# A Minibinder Against a UmuC Domain-Containing Protein

The starting design was a helical minibinder of 88 residues that lay with its third and fourth helices against the target, a UmuC domain-containing protein from Gammaproteobacteria. All structures and outcomes described here were computed, and none was checked by experiment.

Target sequence: MNAFFCSIEQMDHPEWQGKPVGVTNGATGTCIITCSYEARAWGVCTGMRVNRAREICPGFTQIASRPERYAEVSANIMDALLAITPDLEVFSVDEAFLARIIHKKGRTSFNQLI

Starting binder sequence: LEYYFRLIDRAERIVDSVEEISESVLDRVENIMDEFVNEAIREGRPEFFIYGMAVPFLIDIMKERGRYSKKKLKKAINMAKNAVKRAQ

In silico complex, binder last:
């Protein structure tokens, strides 16, 4: 999963824009689900423990995941696509699918680091 | 909001200037809508992000399938335009 969750968090919370952040499963999670491109520049990656990320990335901030919000944004994007091309209706939208599509499109103009 | 409308207008003009959509037209429109999406993120505009993203997603789908539709591309751009209009 690319930086989709972090993009949503940065969009919703200006204080995170341009910062090295990582989303974890709840506020007590210790494993990074995904991280911003700012954090990736320091070597932070999916699966890394938060403590390790803090050691290698100055100012790294843990953000509790908001799966309902991510699903809402995903569903709204898919609803827009379905309205345009109904033959997409059998295509289930999930986090992995959106991450693959966003990775292809998540170049410089979509994500601050690319 | 005028910046978003300028981007939309540019995308619409490119699409309206051709009878058939080519990959180069798709690339030009995608670049414009990437600017739209990036600004939506910077300004914290979720609705603009959602409808702006639909355009690059549609373009990726069309490229993957090898079938280009001017009608669908115009509809996607218009949905992003309408999101900007609702914020006026």
């Amino acid at each position: 999963m690319n930086a989709f969750f972090c993009s949503i968090e940065q969009m919703d919370h200006p204080e995170w824009q341009g910062k090295p952040v990582g989303v974890t499963n709840g506020a007590t999670g210790t494993c990074i689900i995904t991280c911003s491109y700012e954090a990736r520049a320091w070597g932070v990656c999916t699966g890394m423990r938060v403590n390790r990320a803090r050691e290698i990335c100055p100012g790294f901030t843990q953000i509790a995941s908001r799966p309902e919000r991510y699903a809402e944004v995903s569903a709204n994007i898919m609803d827009a696509l379905l309205a345009i091309t109904p033959d997409l209706e059998v295509f289930s939208v999930d986090e992995a699918f959106l991450a693959r599509i966003i990775h292809k499109k998540g170049r410089t103009s979509f994500n601050q680091l690319i | 909001l005028e910046y978003y409308f300028r981007l939309i207008d540019r995308a619409e003009r490119i699409v309206d200037s051709v009878e058939e959509i080519s990959e180069s037209v798709l690339d030009r429109v995608e670049n414009i809508m990437d600017e739209f999406v990036n600004e939506a993120i910077r300004e914290g505009r979720p609705e603009f992000f959602i409808y702006g993203m639909a355009v690059p997603f549609l373009i990726d789908i069309m490229k993957e399938r090898g079938r280009y539709s001017k009608k669908k591309l115009k509809k996607a751009i218009n949905m992003a335009k309408n999101a900007v209009k609702r914020a006026q």

On the binder's third helix, F49 met target F4, M11 and V73, I50 lay against target N76 and I77, and F57 sat among target I77, L81, L98, I101 and I102. From the fourth helix, K72, K75, A76 and M79 gathered around target I84. Salt bridges joined binder E30 and D60 to target K105, and binder R65 to target D87. Each new design was made from the best so far, called the baseline, and compared with it.

## 1. E30Y

In a word, the predicted effect of E30Y was neutral. On the binder's second helix, the glutamate's salt bridge to target K105 gave way to a tyrosine resting against the same lysine. That charge pair was apparently replaceable, although contacts also changed elsewhere. The mutation was not kept.

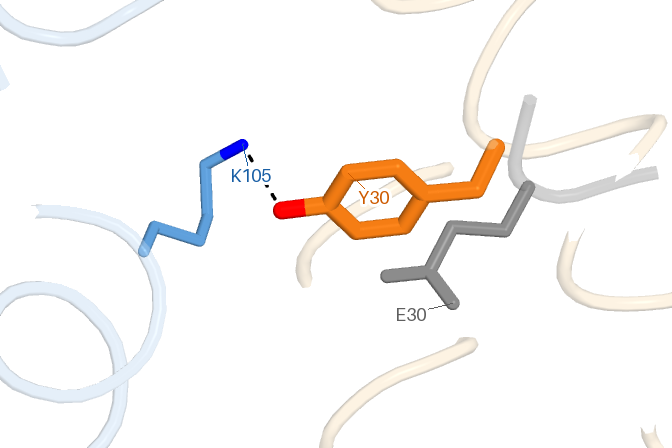
E30Y beside target K105, with the old side chain in gray, the new one in orange and the target in blue. Each close-up shows one of several predicted models, with close polar atoms joined by dashes; the description keeps to bonds found in a majority of the models.

## 2. D34N, A76E and M79V

D34N, A76E and M79V probably impaired binding severely, according to the prediction. Binder D34 had touched target S109, A76 had met target I84, and M79 had covered target A80 and I84. The variant could not be placed reliably. A charge beside nonpolar I84 was a plausible cause, but the mutations were not separated, and all were dropped.

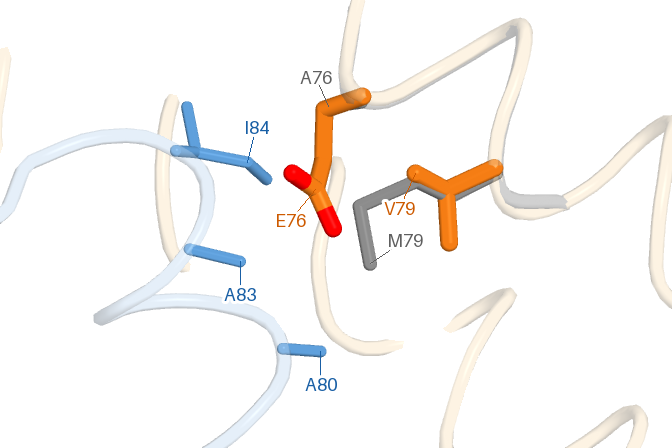
M79V and A76E laid onto the baseline pose, near target A80, A83 and I84.

## 3. N38S, A54S and E64Q

With N38S, A54S and E64Q in the binder, affinity was expected to hold steady. Binder positions 38 and 64 gave up only glancing contacts with target S109 and K104. On the third helix, S54 settled against target L81, which alanine had merely brushed, and the pose shifted. Serine seemed small enough to fit, but the baseline stood.

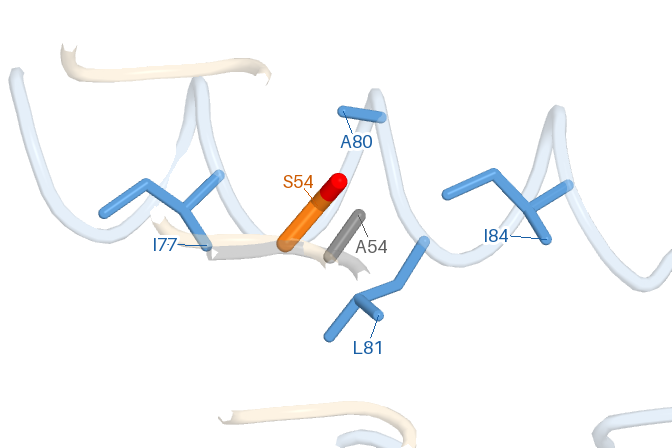
A54S among target I77, A80, L81 and I84.

## 4. N38R and M79K

For N38R and M79K, the computed verdict was neutral. Binder R38 reached target Y37, while K79 kept the methionine's contact with target I84 but not with A80. Lysine's long hydrocarbon stem may have partly stood in for methionine. Neither mutation was retained.

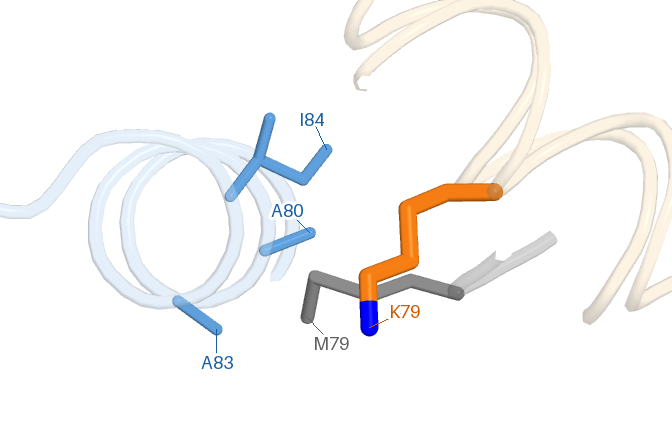
M79K beside target A80, A83 and I84.

## 5. A76Y

A76Y was predicted to weaken binding greatly. The alanine, on the binder's fourth helix, had rested directly on target I84, and with tyrosine no dependable pose emerged. This single mutation suggested that a space suited to a methyl group could not take an aromatic ring. Alanine stayed.

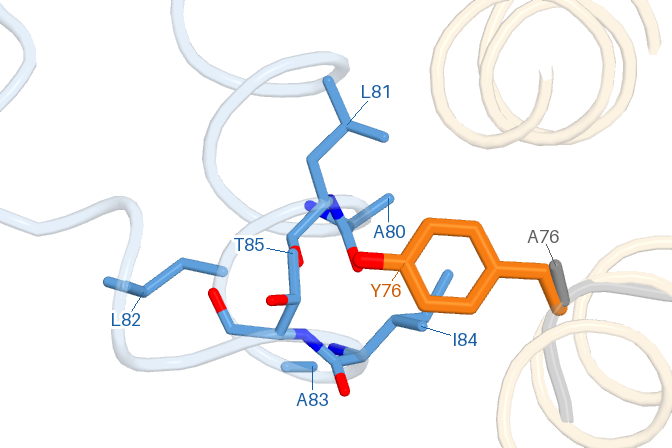
A76Y laid onto the baseline pose, alongside target A80 through T85.

## 6. I50V and L58V

Should the binder carry I50V and L58V, its modelled affinity would fall steeply. On the third helix, I50 had contacted target N76 and I77, and L58 had contacted target I84. Valine is nonpolar but shorter than either, so lost reach may explain why the binder's placement became uncertain. Neither mutation could be blamed alone, and both were discarded.

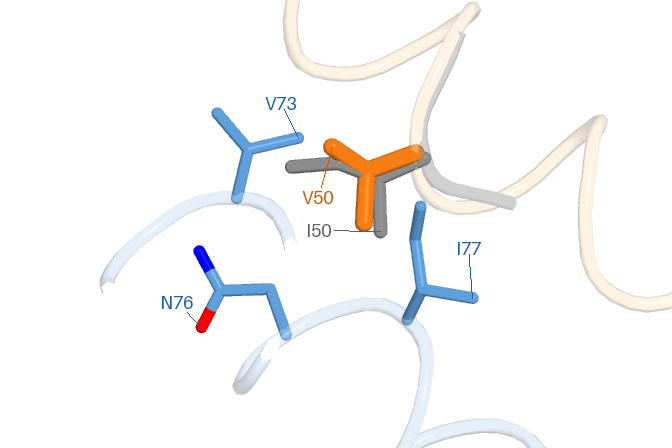
I50V laid onto the baseline pose, near target V73, N76 and I77.

## 7. F49M

The prediction for F49M came down to one word: worse. The binder's phenylalanine had occupied the nonpolar patch of target F4, M11 and V73, and methionine left the pose in doubt. A flexible chain presumably filled this patch less well than a broad, rigid ring. Phenylalanine was retained.

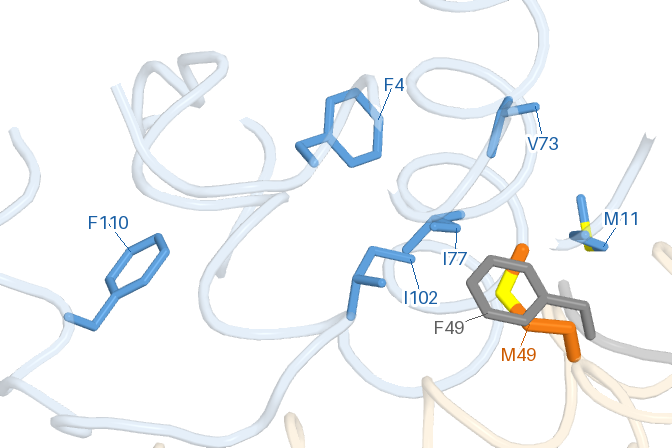
F49M with target F4, M11, V73, I77, I102 and F110.

## 8. I59M and A76K

I59M and A76K probably impaired binding, as modelled. Binder I59 had made no lasting contact, whereas A76 had sat against target I84. No trustworthy pose resulted, but the lysine was the likelier cause, since every larger residue tried at position 76 had accompanied a loss. The baseline was unchanged.

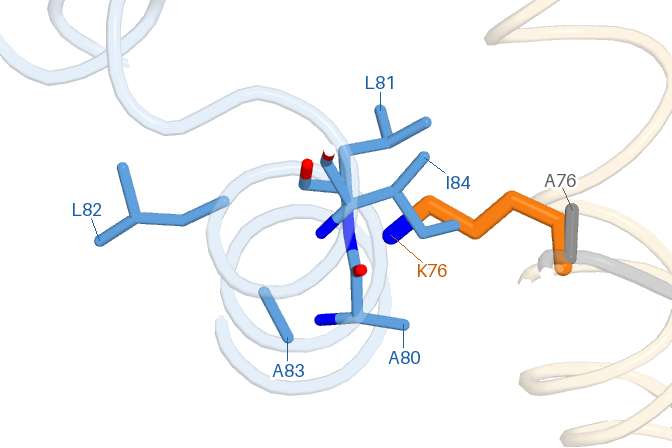
A76K laid onto the baseline pose, alongside target A80 through I84.

## 9. A54L

With A54L in place, affinity was expected to drop sharply. Binder A54 had only grazed target A80 and L81, which might have suggested a cavity to fill, yet the leucine variant found no convincing placement. Given that serine had been tolerated, the gap was probably too narrow for leucine. The mutation was rejected.

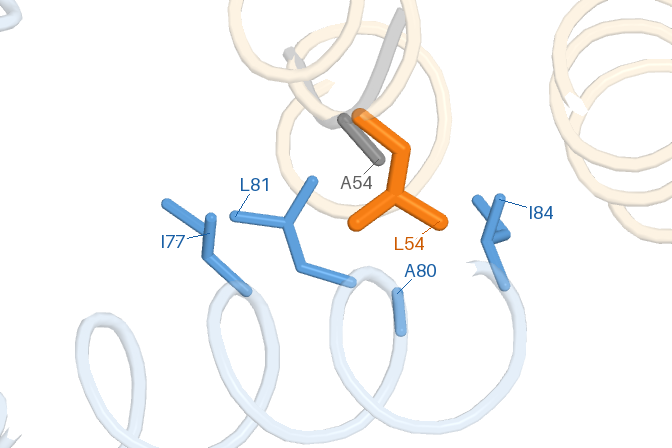
A54L laid onto the baseline pose, among target I77, A80, L81 and I84.

## 10. K72D and K75L

Summed up in a word, the prediction for K72D and K75L was better. Both fourth-helix lysines had leaned on target I84, with K72 hydrogen bonding to target T85 and K75 to the backbone of target A83. In a shifted pose, binder D72 lay against target L88 and E89 and hydrogen bonded to the backbone of E89 and V90, while binder L75 met target D87 and L88.

A carboxylate suits backbone amides, and leucine suits a nonpolar neighbor. These gains may have outweighed the nearby like charge of target E89. The pair entered the baseline together.

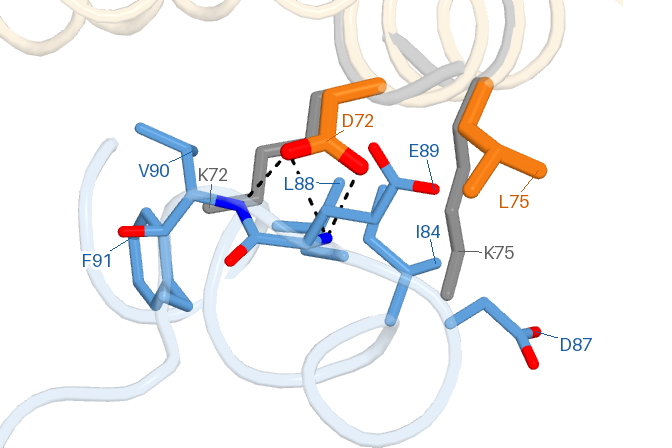
K72D and K75L near target I84 and D87 through F91, with the old binder laid onto the new pose.

## 11. F57I

F57I probably improved binding, by the computed result. In the baseline, this third-helix phenylalanine had touched target F4, I77 and K105; isoleucine rested on target L81 instead. The pose moved again, bringing binder F49 onto target F4 and V73 and binder D72 onto target I84, while binder I41 left target Q10 and M11. The smaller side chain may have let the helix seat more favorably. F57I was carried forward.

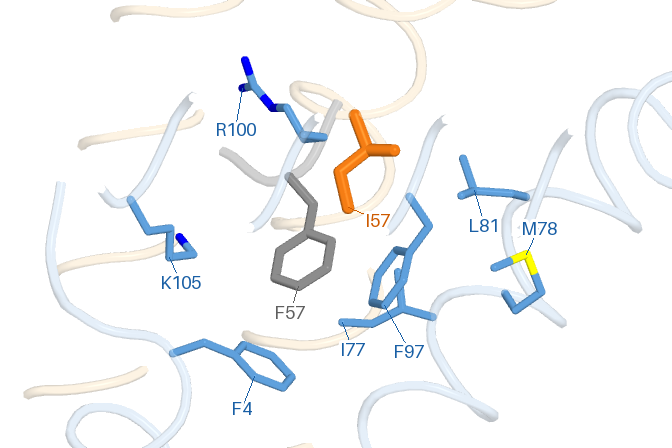
F57I with target F4, I77, L81, R100 and K105.

## 12. I41Y and A54F

Should the binder carry I41Y and A54F, its predicted affinity would plunge. Binder I41, on the second helix, had touched target S7 and made a backbone hydrogen bond to target Q17, while binder A54 had met target L81. The variant had no reliable pose. Crowding at position 54 would agree with the leucine result, though the tyrosine could have contributed. Both were dropped.

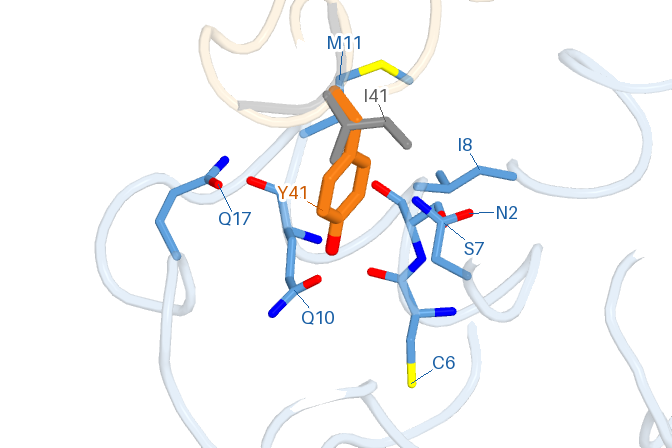
I41Y laid onto the baseline pose, near target S7, Q10, M11 and Q17.

## 13. F49E, R65L and D72E

For F49E, R65L and D72E, the computed verdict was much worse. Binder F49 had covered target F4, S7, M11 and V73, R65 had skimmed target L88 and F91, and D72 had adjoined target I84. Burying a charge in place of the ring was the likeliest reason that no clear pose remained, although it was not tested alone. None was kept.

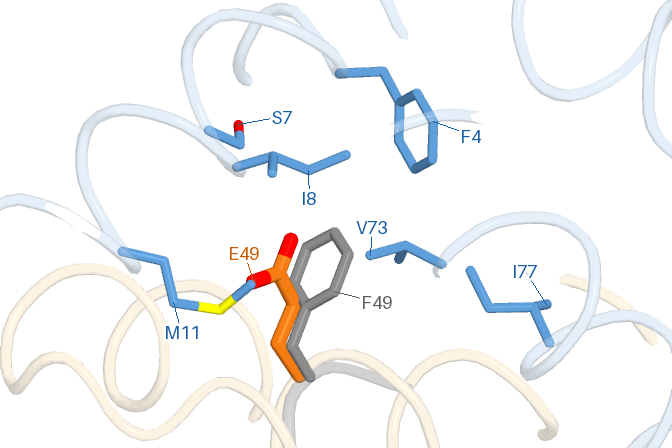
F49E laid onto the baseline pose, among target F4, S7, M11 and V73.

## 14. R42N, P56I and R65N

R42N, P56I and R65N were predicted to impair binding heavily. Binder R42 had only brushed target Q17, R65 had been similarly marginal at target L88 and F91, and P56 had lacked a steady partner. The variant could not be placed with confidence, which these sparse contacts did not explain. The baseline stood.

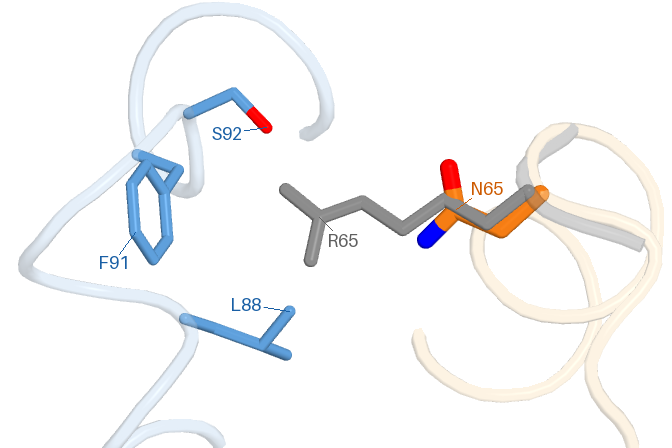
R65N laid onto the baseline pose, near target L88, F91 and S92.

## 15. D60S and A76E

With D60S and A76E, the binder's affinity was expected to fall a long way. Binder D60 had scarcely reached target K104, while A76 still bore on target I84. As in the earlier design containing A76E, the pose became unreliable, again pointing to bulk and charge at a tight nonpolar contact without isolating the cause. Both mutations were set aside.

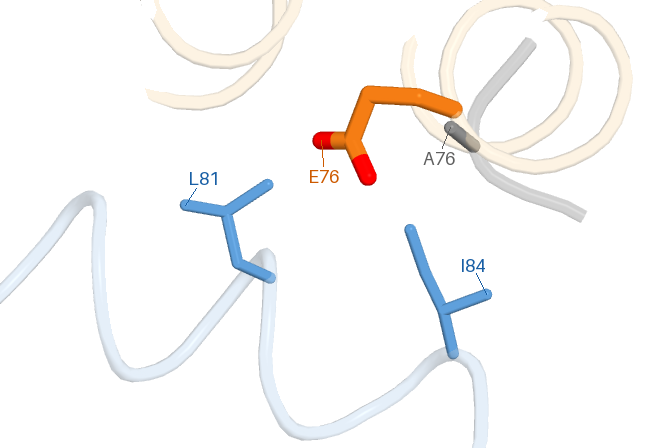
A76E beside target L81 and I84.

## 16. P46V, P56G and I57E

In a word, P46V, P56G and I57E together were predicted to be better. On the binder's third helix, V46 preserved the proline's contact with target M11, and position 56 still had no regular partner. Binder E57 kept the contact with target L81 and added salt bridges to target R100 and K104. As the pose shifted, binder D60 also paired with target K104 and binder I61 reached target F91, while binder A54 left target L81.

Glutamate plausibly suited this boundary, laying its stem on leucine and its charge toward basic residues. Replacing the prolines may also have altered the helix, so the credit belonged to the set, which became the baseline.

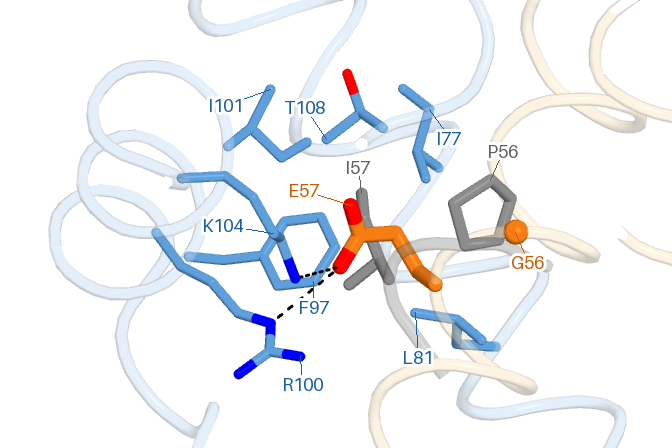
I57E and P56G with target I77, L81, F97, R100 and K104.

## 17. N38D, R42N and I50R

N38D, R42N and I50R probably weakened binding greatly, according to the prediction. Binder N38 and R42 had been at the fringe, near target S109, F110 and Q17, whereas binder I50 had pressed against target N76 and I77. A long, charged arginine there could account for the absence of a credible pose, though the other mutations were not excluded. None was adopted.

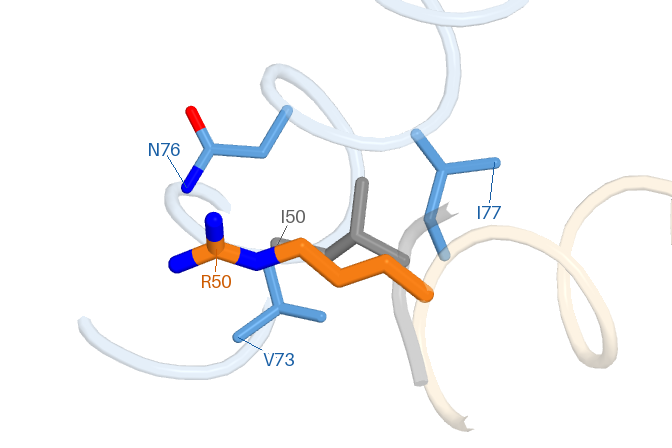
I50R beside target V73, N76 and I77.

## 18. R42G

Should the binder carry R42G, its computed affinity would stay about level. Arginine and glycine alike made only faint contact with target Q17, suggesting that this binder side chain contributed little to recognition. The baseline was retained.

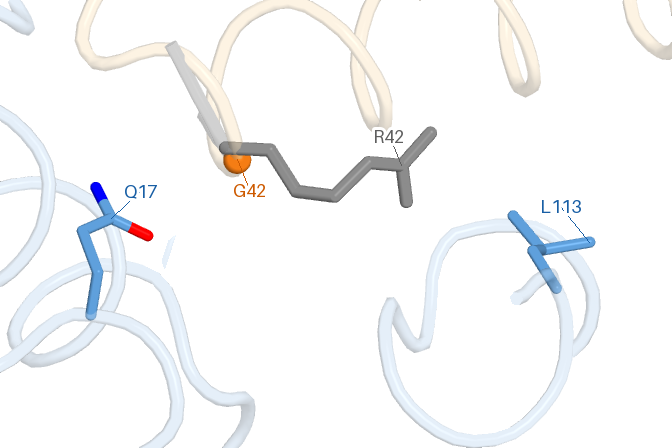
R42G near target Q17 and L113.

## The resulting binder

Design 16 was the best overall, with a confidently modelled interface and a far better predicted outcome than the start. It differed from the starting design by P46V, P56G, F57E, K72D and K75L.

Final binder sequence: LEYYFRLIDRAERIVDSVEEISESVLDRVENIMDEFVNEAIREGRVEFFIYGMAVGELIDIMKERGRYSKKDLKLAINMAKNAVKRAQ

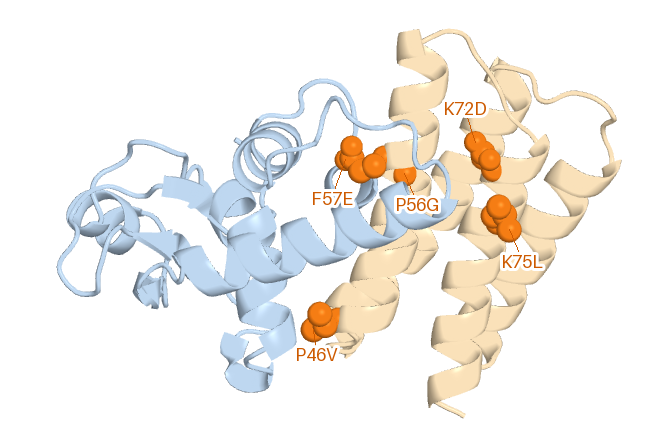
The whole final complex, with the target in pale blue, the binder in pale orange and side chains that differ from the start as orange spheres.

## What the target wants

The predictions favored a nonpolar center: an aromatic ring at binder position 49 for target F4, M11 and V73, and isoleucine at 50 for target N76 and I77, though position 50 was never varied alone. Binder I41, V46, Y51, M53, I61 and M79 extended this surface. Binder positions 54 and 76, facing the target helix bearing L81 and I84, did best when small.

Beside that center, the predictions favored acidic residues at binder positions 57, 60 and 64, opposite target R100 and K104. Binder D72 and L75 were favored as a pair, although their initial contacts did not persist and D72 ended against target I84. Binder positions 30, 38, 42 and 79 each tolerated a substitution.

The predictions argued against bulky residues at 54 or 76 and against losing the ring at 49. Combined mutations also cautioned against charges at 49, 50 or 76, and against shortening 50 and 58 together.